# Shaping a nanobody against a DUF1871 protein

The target is a DUF1871 domain-containing protein from Bacillaceae: MDKTVKLNIELGGILREWDPFAVGSDFYDTESADAIYAVHQLDDADQLAARIKEIYEFSFDAELSFENCRPIAVRLLQVKHHSACEL

The starting nanobody is: QVQLVESGGGLVQPGGSLRLSCAASGFTISSSLMGWFRQDPGKEREFVAALTGSGGRTAYADSVKGRFTISRDNAKNTLYLQMNNPKPEDTAVYYCARIGALYPGGSIDENHYWGQGTQVTVSS

Here is the predicted structure of the unmutated complex.
């Protein structure tokens, strides 16, 4: 399996598990795809958290605090950086 | 002050239909994530349906897909759940909610805004 595909599958699993509004893991496919793209563009946890907040608040018209988003951003970046260390 | 008042519950026969209403005040439902949940005695509330504020995207629990429809009337600031072909297992108290984000350690009971609920009973 291609390393990028494997990474994106892992990132998607984390985002589906997150379910920040408790409406089910299947509700977030578009937002998860946008968040995964952001993981590939950003290496700073604060910047990624802010982008995730923007993506989800725009899609759902619901408040999603920076403090809610930062832990998921840290976890996603840990997975990305770990994957980059694997040859 | 956020208020949600459900109505339209009652007794319905299997295969019939029933429409639940949820009148909202203190906020605008057309710019909020809204949903319906239901609860059996002694169990946690379970997700039934959600509707996004803008864009009008809907989601449904698998158990109600194809039978229930969530909708809203923005002029009346009212959310609806159309229950077609109800089954005995749909018997529950139905709650309207403005859906909020879960914080770490939080629950839907604490992070969502709830109405008082309306009983739906599907007879055999």
């Amino acid at each position: 399996m291609d390393k990028t595909v494997k990474l994106n599958i892992e990132l998607g699993g984390i985002l589906r598990e997150w379910d920040p509004f408790a409406v089910g893991s299947d509700f977030y496919d578009t937002e998860s795809a946008d968040a995964i793209y952001a993981v590939h563009q950003l290496d700073d946890a604060d910047q990624l958290a802010a982008r995730i907040k923007e993506i989800y608040e725009f899609s759902f018209d619901a408040e999603l605090s920076f403090e809610n988003c930062r832990p998921i951003a840290v976890r996603l970046l840990q997975v990305k950086h770990h994957s980059a260390c694997e040859l | 002050q956020v208020q949600l008042v459900e109505s339209g519950g009652g007794l319905v026969q299997p295969g019939g239909s029933l429409r639940l209403s949820c009148a909202a005040s203190g906020f605008t439902i057309s710019s909020s994530l809204m949903g319906w949940f239901r609860q059996d005695p002694g169990k946690e509330r379970e997700f039934v349906a959600a509707l996004t504020g803008s864009g009008g995207r809907t989601a449904y629990a698998d158990s109600v897909k194809g039978r229930f429809t969530i909708s809203r009337d923005n002029a009346k600031n009212t959310l609806y759940l159309q229950m077609n072909n109800p089954k005995p297992e749909d018997t529950a108290v139905y709650y309207c909610a403005r859906i909020g984000a879960l914080y770490p350690g939080g629950s839907i009971d604490e992070n969502h805004y709830w109405g008082q609920g309306t009983q739906v009973t599907v007879s055999s």

Residues are numbered sequentially along each chain, not by an antibody scheme. The site spans the target's loop residues Pro20 to Val23, Asp26, Phe27 and Asp61 to Ser65, with neighbouring helical residues such as Glu31, Phe60 and Asn68.

At the start, the nanobody's CDR1 lies against target Phe21, Phe60 and Ala62. CDR2 meets target Phe27, Glu31 and Asp61, while CDR3 reaches Pro20 to Val23, Leu64 and Asn68. All mutations are in the nanobody. Every structure here, and every verdict on binding, comes from computation rather than measurement.

## 1. Leu102→Lys

What does Leu102→Lys do in CDR3? The candidate is predicted to bind about as well as the start, which remains the working design. Lysine keeps leucine's backbone hydrogen bonds to target Pro20 and Asn68, and adds bonds to the backbone of Trp18 and Asp19. However, it gives up target Ala22, and nanobody Tyr103 loses its packing against Asn68. The gains and losses may cancel.

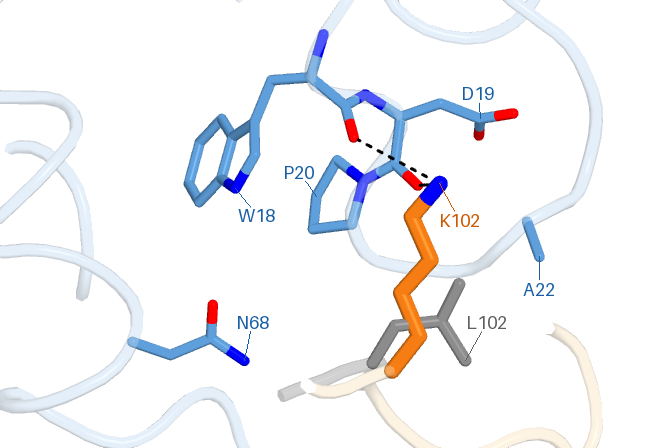
Leu102→Lys near target Trp18, Asp19, Pro20, Ala22 and Asn68, with the old side chain gray, the new one orange and target residues blue. Throughout, dashed lines are the polar contacts of just the one model drawn; some don't hold up in repeat predictions, and the text doesn't count them.

## 2. Leu33→Arg/His112→Met

How does Leu33→Arg/His112→Met fare? By the model, it is far less likely to bind, and it cannot be placed reliably on the target. Leu33 nestles among target Phe21, Phe60 and Ala62, whereas His112 only grazes Phe21. A charge in that hydrophobic patch is the likelier culprit, though the mutations are not separated.

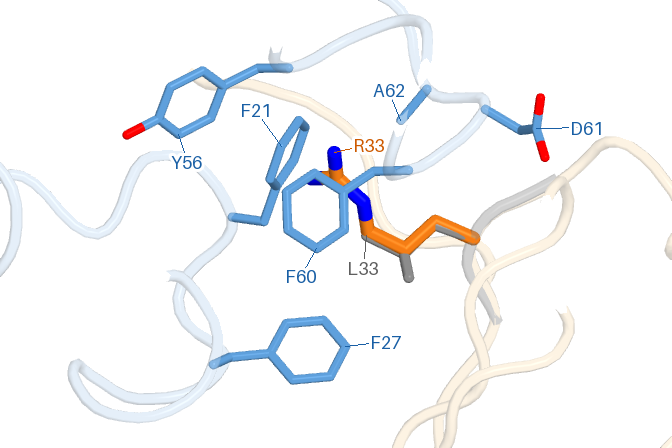
Leu33→Arg, laid onto the earlier design's pose, among target Phe21, Phe27, Phe60 and Ala62.

## 3. Leu102→Lys/His112→Phe

What about Leu102→Lys/His112→Phe? This pair is predicted to bind better and becomes the working design. Lys102 bonds to the backbone of target Asp19 and lies against Pro20 and Ala22. Phe112 brushes target Phe21, as histidine did, and now Ala22. Since lysine alone made little difference, phenylalanine seems to matter, by itself or in partnership. Its greater hydrophobicity may suit these neighbours, but such light contact explains little.

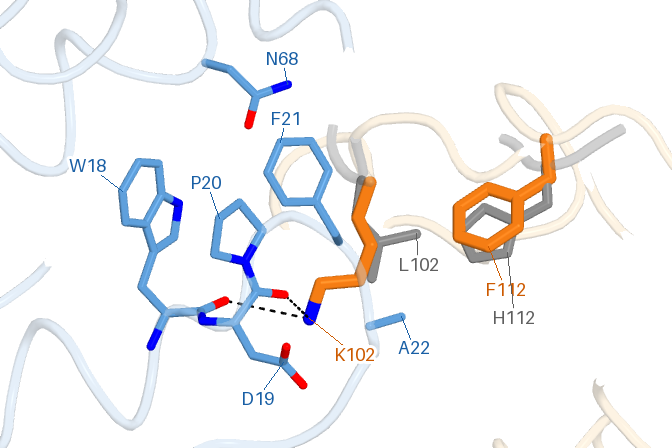
Leu102→Lys/His112→Phe beside target Asp19, Pro20, Phe21 and Ala22.

## 4. Ile99→Asn/Gly100→Arg/Pro104→Leu

How does CDR3 respond to Ile99→Asn/Gly100→Arg/Pro104→Leu? Predicted binding is much worse. Asn99 retains isoleucine's contact with target Phe21 and adds Ala62 and a bond to Glu63's backbone, but Arg100 and Leu104 only skim the surface. Nanobody Ala101 loses target Leu64, and Lys102 loses its bonds to Asp19 and Pro20. The loop seems to settle less favorably, with no single mutation clearly responsible.

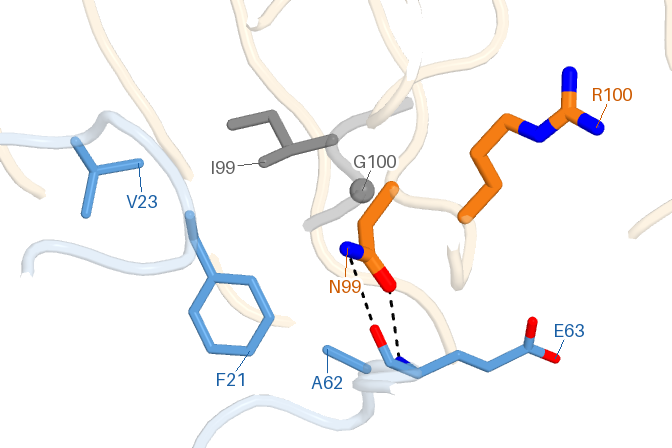
Ile99→Asn/Gly100→Arg near target Phe21, Val23, Ala62 and Glu63.

## 5. Ile108→Leu

Does Ile108→Leu matter? The model finds binding essentially unchanged, so isoleucine stays. Both side chains only brush target Ala22, and exchanging similar hydrophobic groups at the rim probably alters little.

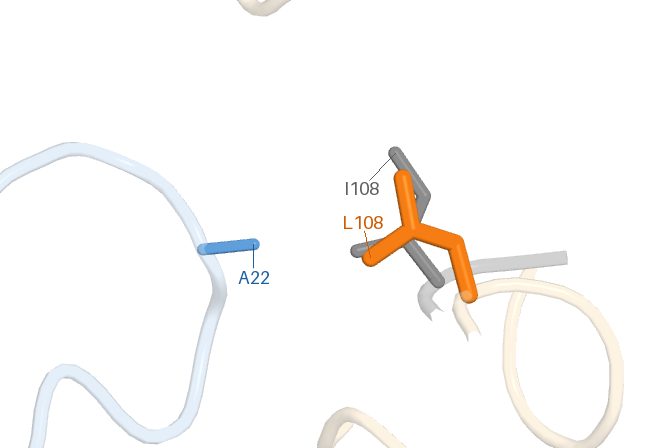
Ile108→Leu beside target Ala22.

## 6. Leu33→Glu

What follows from Leu33→Glu in CDR1? The candidate is far less likely to bind, by the model, which finds no dependable arrangement for the complex. This time position 33 changes alone. Glutamate would put a carboxylate where leucine meets target Phe21, Phe60 and Ala62, close to the acidic Asp61. Shedding water from a charge there is probably costly.

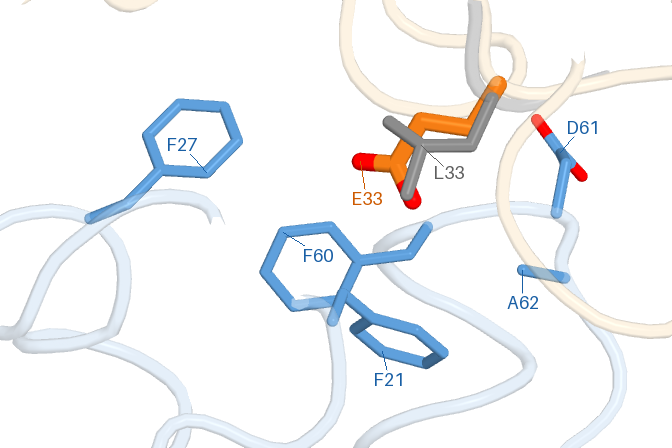
Leu33→Glu, laid onto the earlier design's pose, near target Phe21, Phe60, Asp61 and Ala62.

## 7. Gly53→Arg

And Gly53→Arg in CDR2? It is predicted to bind far worse. Glycine makes only glancing contact with target Phe60 and Asp61. Arginine forms a salt bridge with Asp61, but nanobody Ser54 loses both its hydrogen bonds to that residue. The loop may need glycine's small size or backbone freedom, so a new salt bridge need not be a net gain.

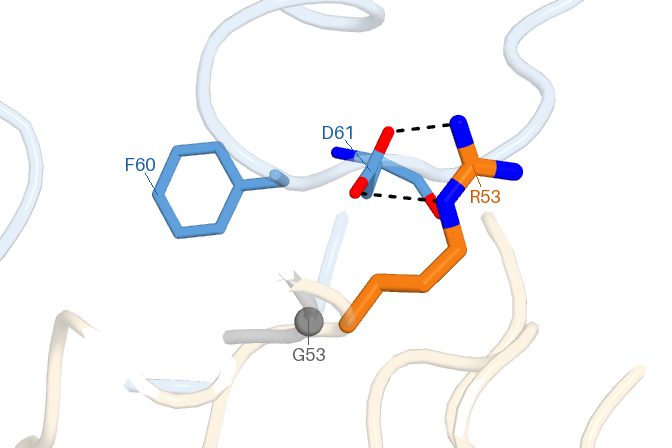
Gly53→Arg beside target Phe60 and Asp61.

## 8. Leu33→Tyr/Arg57→Asn/Gly100→Ala

What comes of Leu33→Tyr/Arg57→Asn/Gly100→Ala? The model makes binding much less likely. Tyr33 keeps leucine's contacts and adds target Val23, while Ala100, like glycine, makes little contact. Asn57, however, gives up arginine's salt bridge to target Glu31 and its packing against Phe27, which nanobody Thr52 also loses. That is a plausible cause, although tyrosine's bulk could contribute.

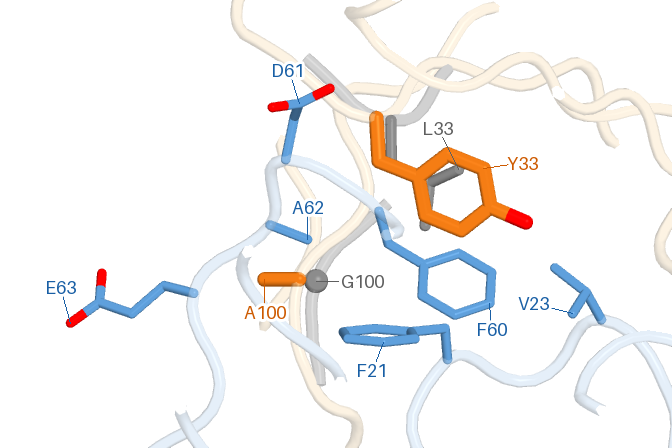
Leu33→Tyr/Gly100→Ala near target Phe21, Val23, Phe60, Ala62 and Glu63.

## 9. Ser32→Asn/Ser54→Arg/Gly55→Ser

Where does Ser32→Asn/Ser54→Arg/Gly55→Ser lead? It is more likely to bind, by the model, and takes over as the working design. Ser54 offered hydrogen bonds to target Asp61. Arg54 keeps the backbone bond, forms a salt bridge, lies along target Phe58 and bonds to its backbone. Asn32 and Ser55 touch the target only lightly, so arginine is the likeliest contributor, though it is not tested alone.

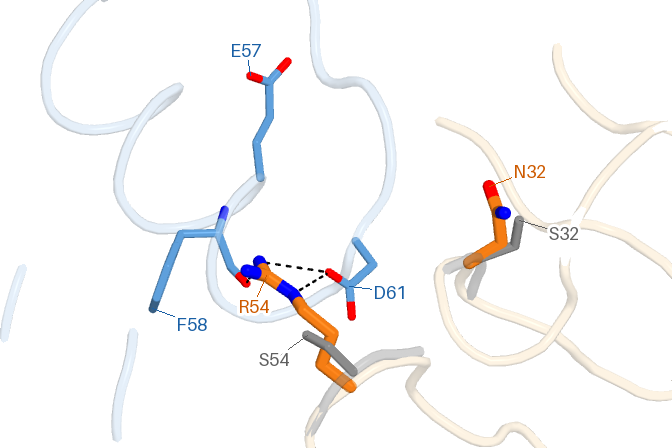
Ser54→Arg/Ser32→Asn near target Glu57, Phe58 and Asp61.

## 10. Gly100→Ser

What is the effect of Gly100→Ser? Predicted binding improves, and serine joins the working design. Like glycine, it hardly meets the target, but its neighbours shift. Nanobody Ala101 gains contact with target Phe21 and a backbone bond to Glu63, and Arg57 gains a bond to target Ser59. Meanwhile, Lys102 lets go of target Asp19 and Pro20. Serine probably acts indirectly, through the shape of CDR3.

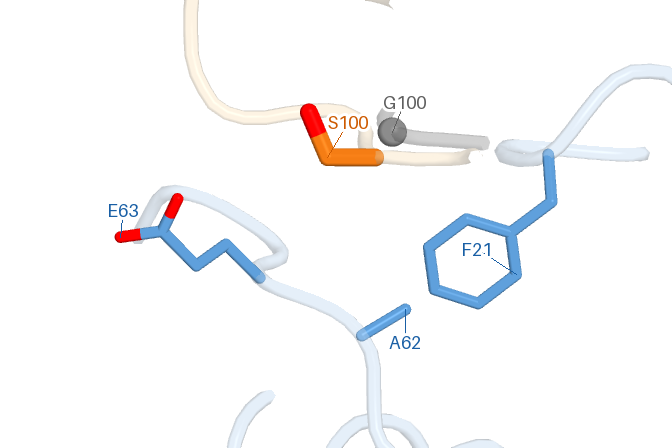
Gly100→Ser near target Phe21, Ala62 and Glu63.

## 11. Asn32→Ser/Ser100→Thr/Lys102→Arg

How does Asn32→Ser/Ser100→Thr/Lys102→Arg compare? It is predicted to bind worse. Positions 32 and 100 still make only faint contact. Arg102 leaves lysine's partner, target Glu63, for a salt bridge with Asp19 and contacts with Pro20, Ala22 and Asn68. But nanobody Ala101 loses backbone bonds to target Ser65 and Asn68, and Arg57 its bond to Ser59. Those bonds may be worth more than the new ones.

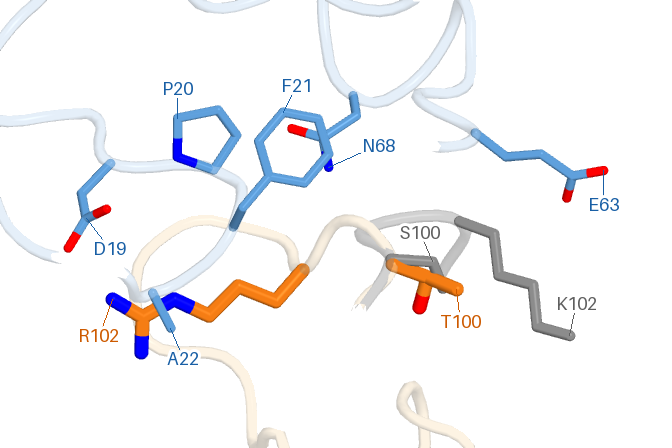
Lys102→Arg/Ser100→Thr near target Asp19, Pro20, Ala22, Glu63 and Asn68, with the old binder laid onto the new pose.

## 12. Leu33→Ile/Lys102→Pro

What happens with Leu33→Ile/Lys102→Pro? By the model, the pair is much less likely to bind. Isoleucine keeps leucine's hydrophobic partners but loses the backbone bond to target Asp61. Pro102 trades target Glu63 for a bond to Asn68, while nanobody Ala101 loses its bonds to Glu63, Ser65 and Asn68. Isoleucine's branching and proline's rigid ring could each disturb backbone pairing.

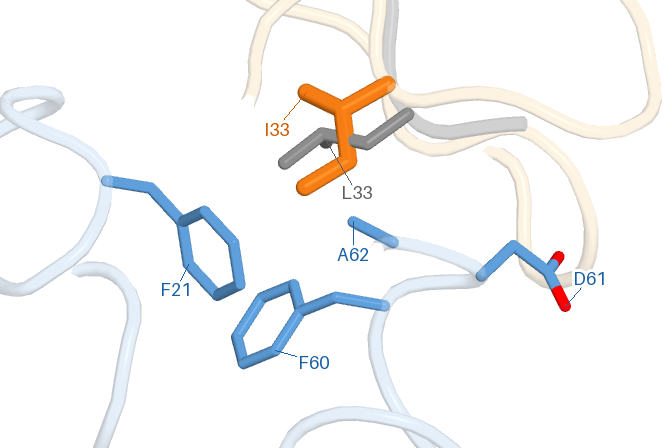
Leu33→Ile among target Phe21, Phe60, Asp61 and Ala62.

## 13. Arg57→Val/Ser100→Arg/Ile108→Phe

What does the model make of Arg57→Val/Ser100→Arg/Ile108→Phe? It predicts far worse binding. Valine holds none of arginine's contacts with target Phe27, Glu31 and Ser59, and nanobody Thr52 and Ala50 lose target Phe27 and Val23, respectively. Arg100 leans on target Ala62 and Glu63, but nanobody Ala101 loses its bond to Glu63. Phe108 stays peripheral. Both CDR2 and CDR3 may share the cost.

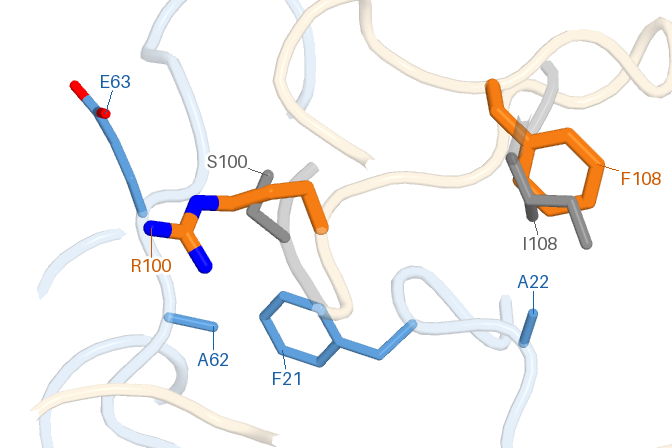
Ser100→Arg/Ile108→Phe near target Phe21, Ala22, Ala62 and Glu63.

## 14. Arg54→His/Ser100→Tyr/Tyr103→Phe

Where does Arg54→His/Ser100→Tyr/Tyr103→Phe stand? It is predicted to bind much worse than the working design. His54 still contacts target Phe58 and hydrogen-bonds to Asp61, but lacks the salt bridge and the bond to Phe58's backbone. Tyr100 adds no substantial contact, and Phe103 loses tyrosine's light touch on target Asn68. Nanobody Ala101 also loses its bonds to target Glu63 and Ser65, so several losses probably combine.

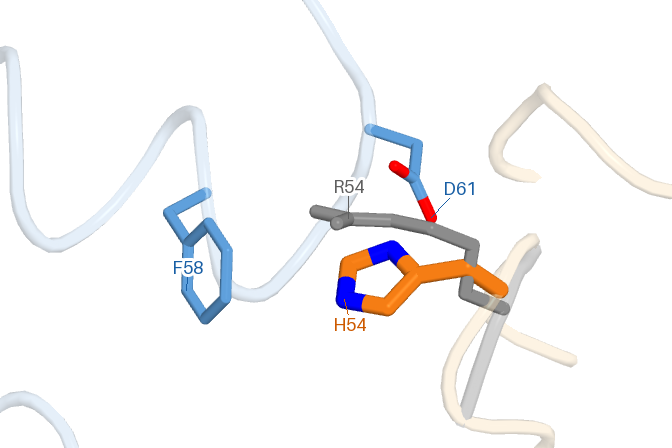
Arg54→His beside target Phe58 and Asp61.

## 15. Ser31→Asn/Ser55→Gly/Ser100→Ala

What about Ser31→Asn/Ser55→Gly/Ser100→Ala? Binding becomes far less likely, by the model. None of the three serines has more than marginal target contact, nor do their replacements. Yet nanobody Ala101 loses its bonds to target Ser65 and Asn68, and Arg57 its bond to Ser59. This echoes candidate 11, which also replaces Ser100, and suggests an effect on loop shape without isolating the cause.

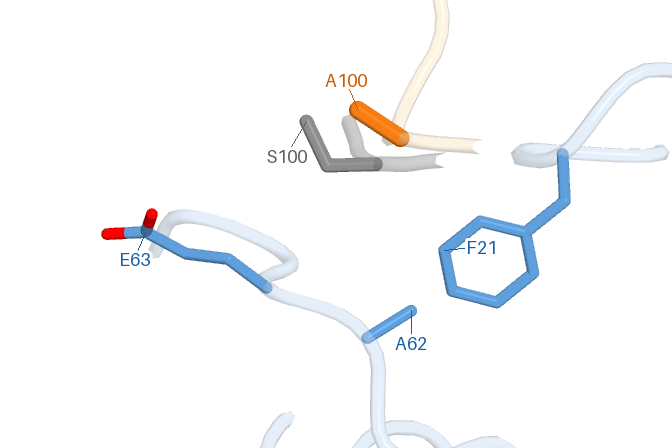
Ser100→Ala near target Phe21, Ala62 and Glu63.

## 16. Leu33→Gln/Lys102→Glu/Ile108→Asp

How does Leu33→Gln/Lys102→Glu/Ile108→Asp turn out? The prediction is for much worse binding. Gln33 keeps target Phe60 and the backbone bond to Asp61, but loses Phe21 and Ala62. Glu102 brings a negative charge close to target Glu63, where lysine offered a positive one, and Asp108 drifts from Ala22. Lost hydrophobic contact and charge repulsion are both plausible causes.

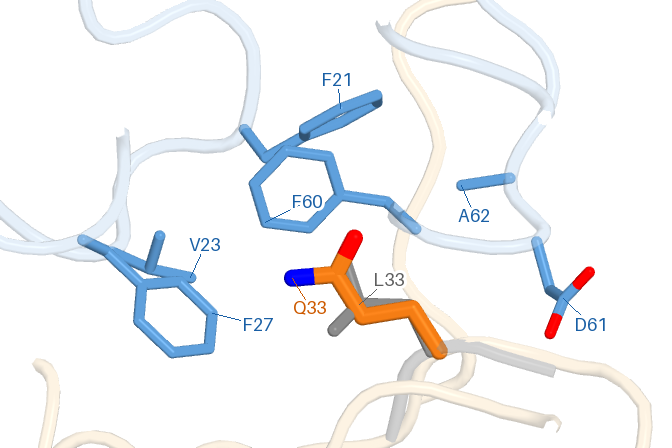
Leu33→Gln near target Phe21, Phe60, Asp61 and Ala62.

## 17. Thr58→Phe

What does Thr58→Phe change in CDR2? The candidate is about as likely to bind, by the model, so threonine stays. Both residues merely graze target Phe27. An aromatic ring apparently adds little unless it is positioned to meet its partner.

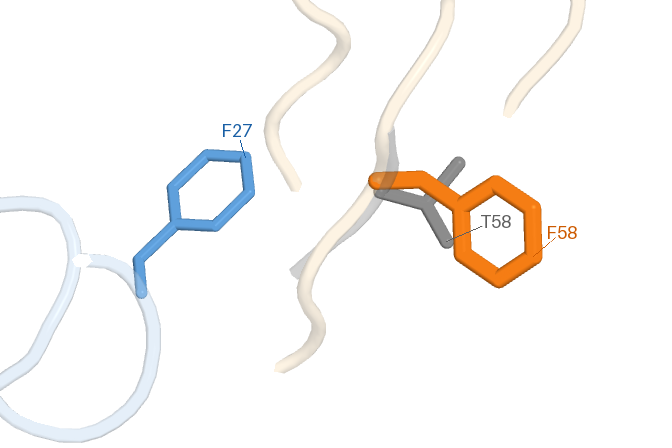
Thr58→Phe beside target Phe27.

## What this target wants

The best design overall is candidate 10, which is predicted to bind far better than the start and has a confidently modelled interface. It carries Ser32→Asn/Ser54→Arg/Gly55→Ser/Gly100→Ser/Leu102→Lys/His112→Phe.

Its sequence is: QVQLVESGGGLVQPGGSLRLSCAASGFTISSNLMGWFRQDPGKEREFVAALTGRSGRTAYADSVKGRFTISRDNAKNTLYLQMNNPKPEDTAVYYCARISAKYPGGSIDENFYWGQGTQVTVSS

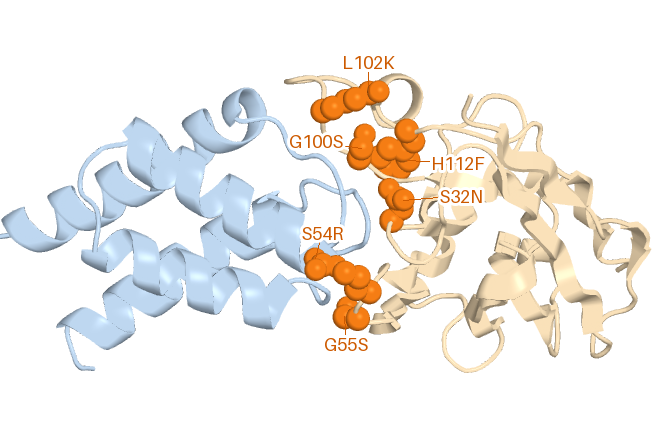
The whole final complex, with the target pale blue, the binder pale orange and side chains that differ from the start as orange spheres.

The predictions favor hydrophobic cover for the target's nonpolar surface. Nanobody Leu33 meets target Phe21, Phe60 and Ala62, and every candidate replacing it fares far worse, though only glutamate is tried alone. Nanobody Ile99 also covers target Phe21, Phe47 and Ala50 cover Val23, and Thr52 and Ala59 cover Phe27.

They also favor long, positive side chains in CDR2, with Arg54 paired to target Asp61 and Arg57 to Glu31, and glycine retained at 53. In CDR3, they favor serine at 100, which appears to help Ala101 bond through its backbone to target Glu63, Ser65 and Asn68. Lys102 beside target Glu63 and Phe112 at the rim are favored as a pair, while nanobody positions 58 and 108 tolerate the single swaps tried.

The predictions argue against charge at position 33 and, less directly, against shortening either CDR2 arginine or placing an acid beside target Glu63. They also warn against new contacts, even salt bridges, that cost the loops their hydrogen bonds to target Asp61, Ser65 and Asn68.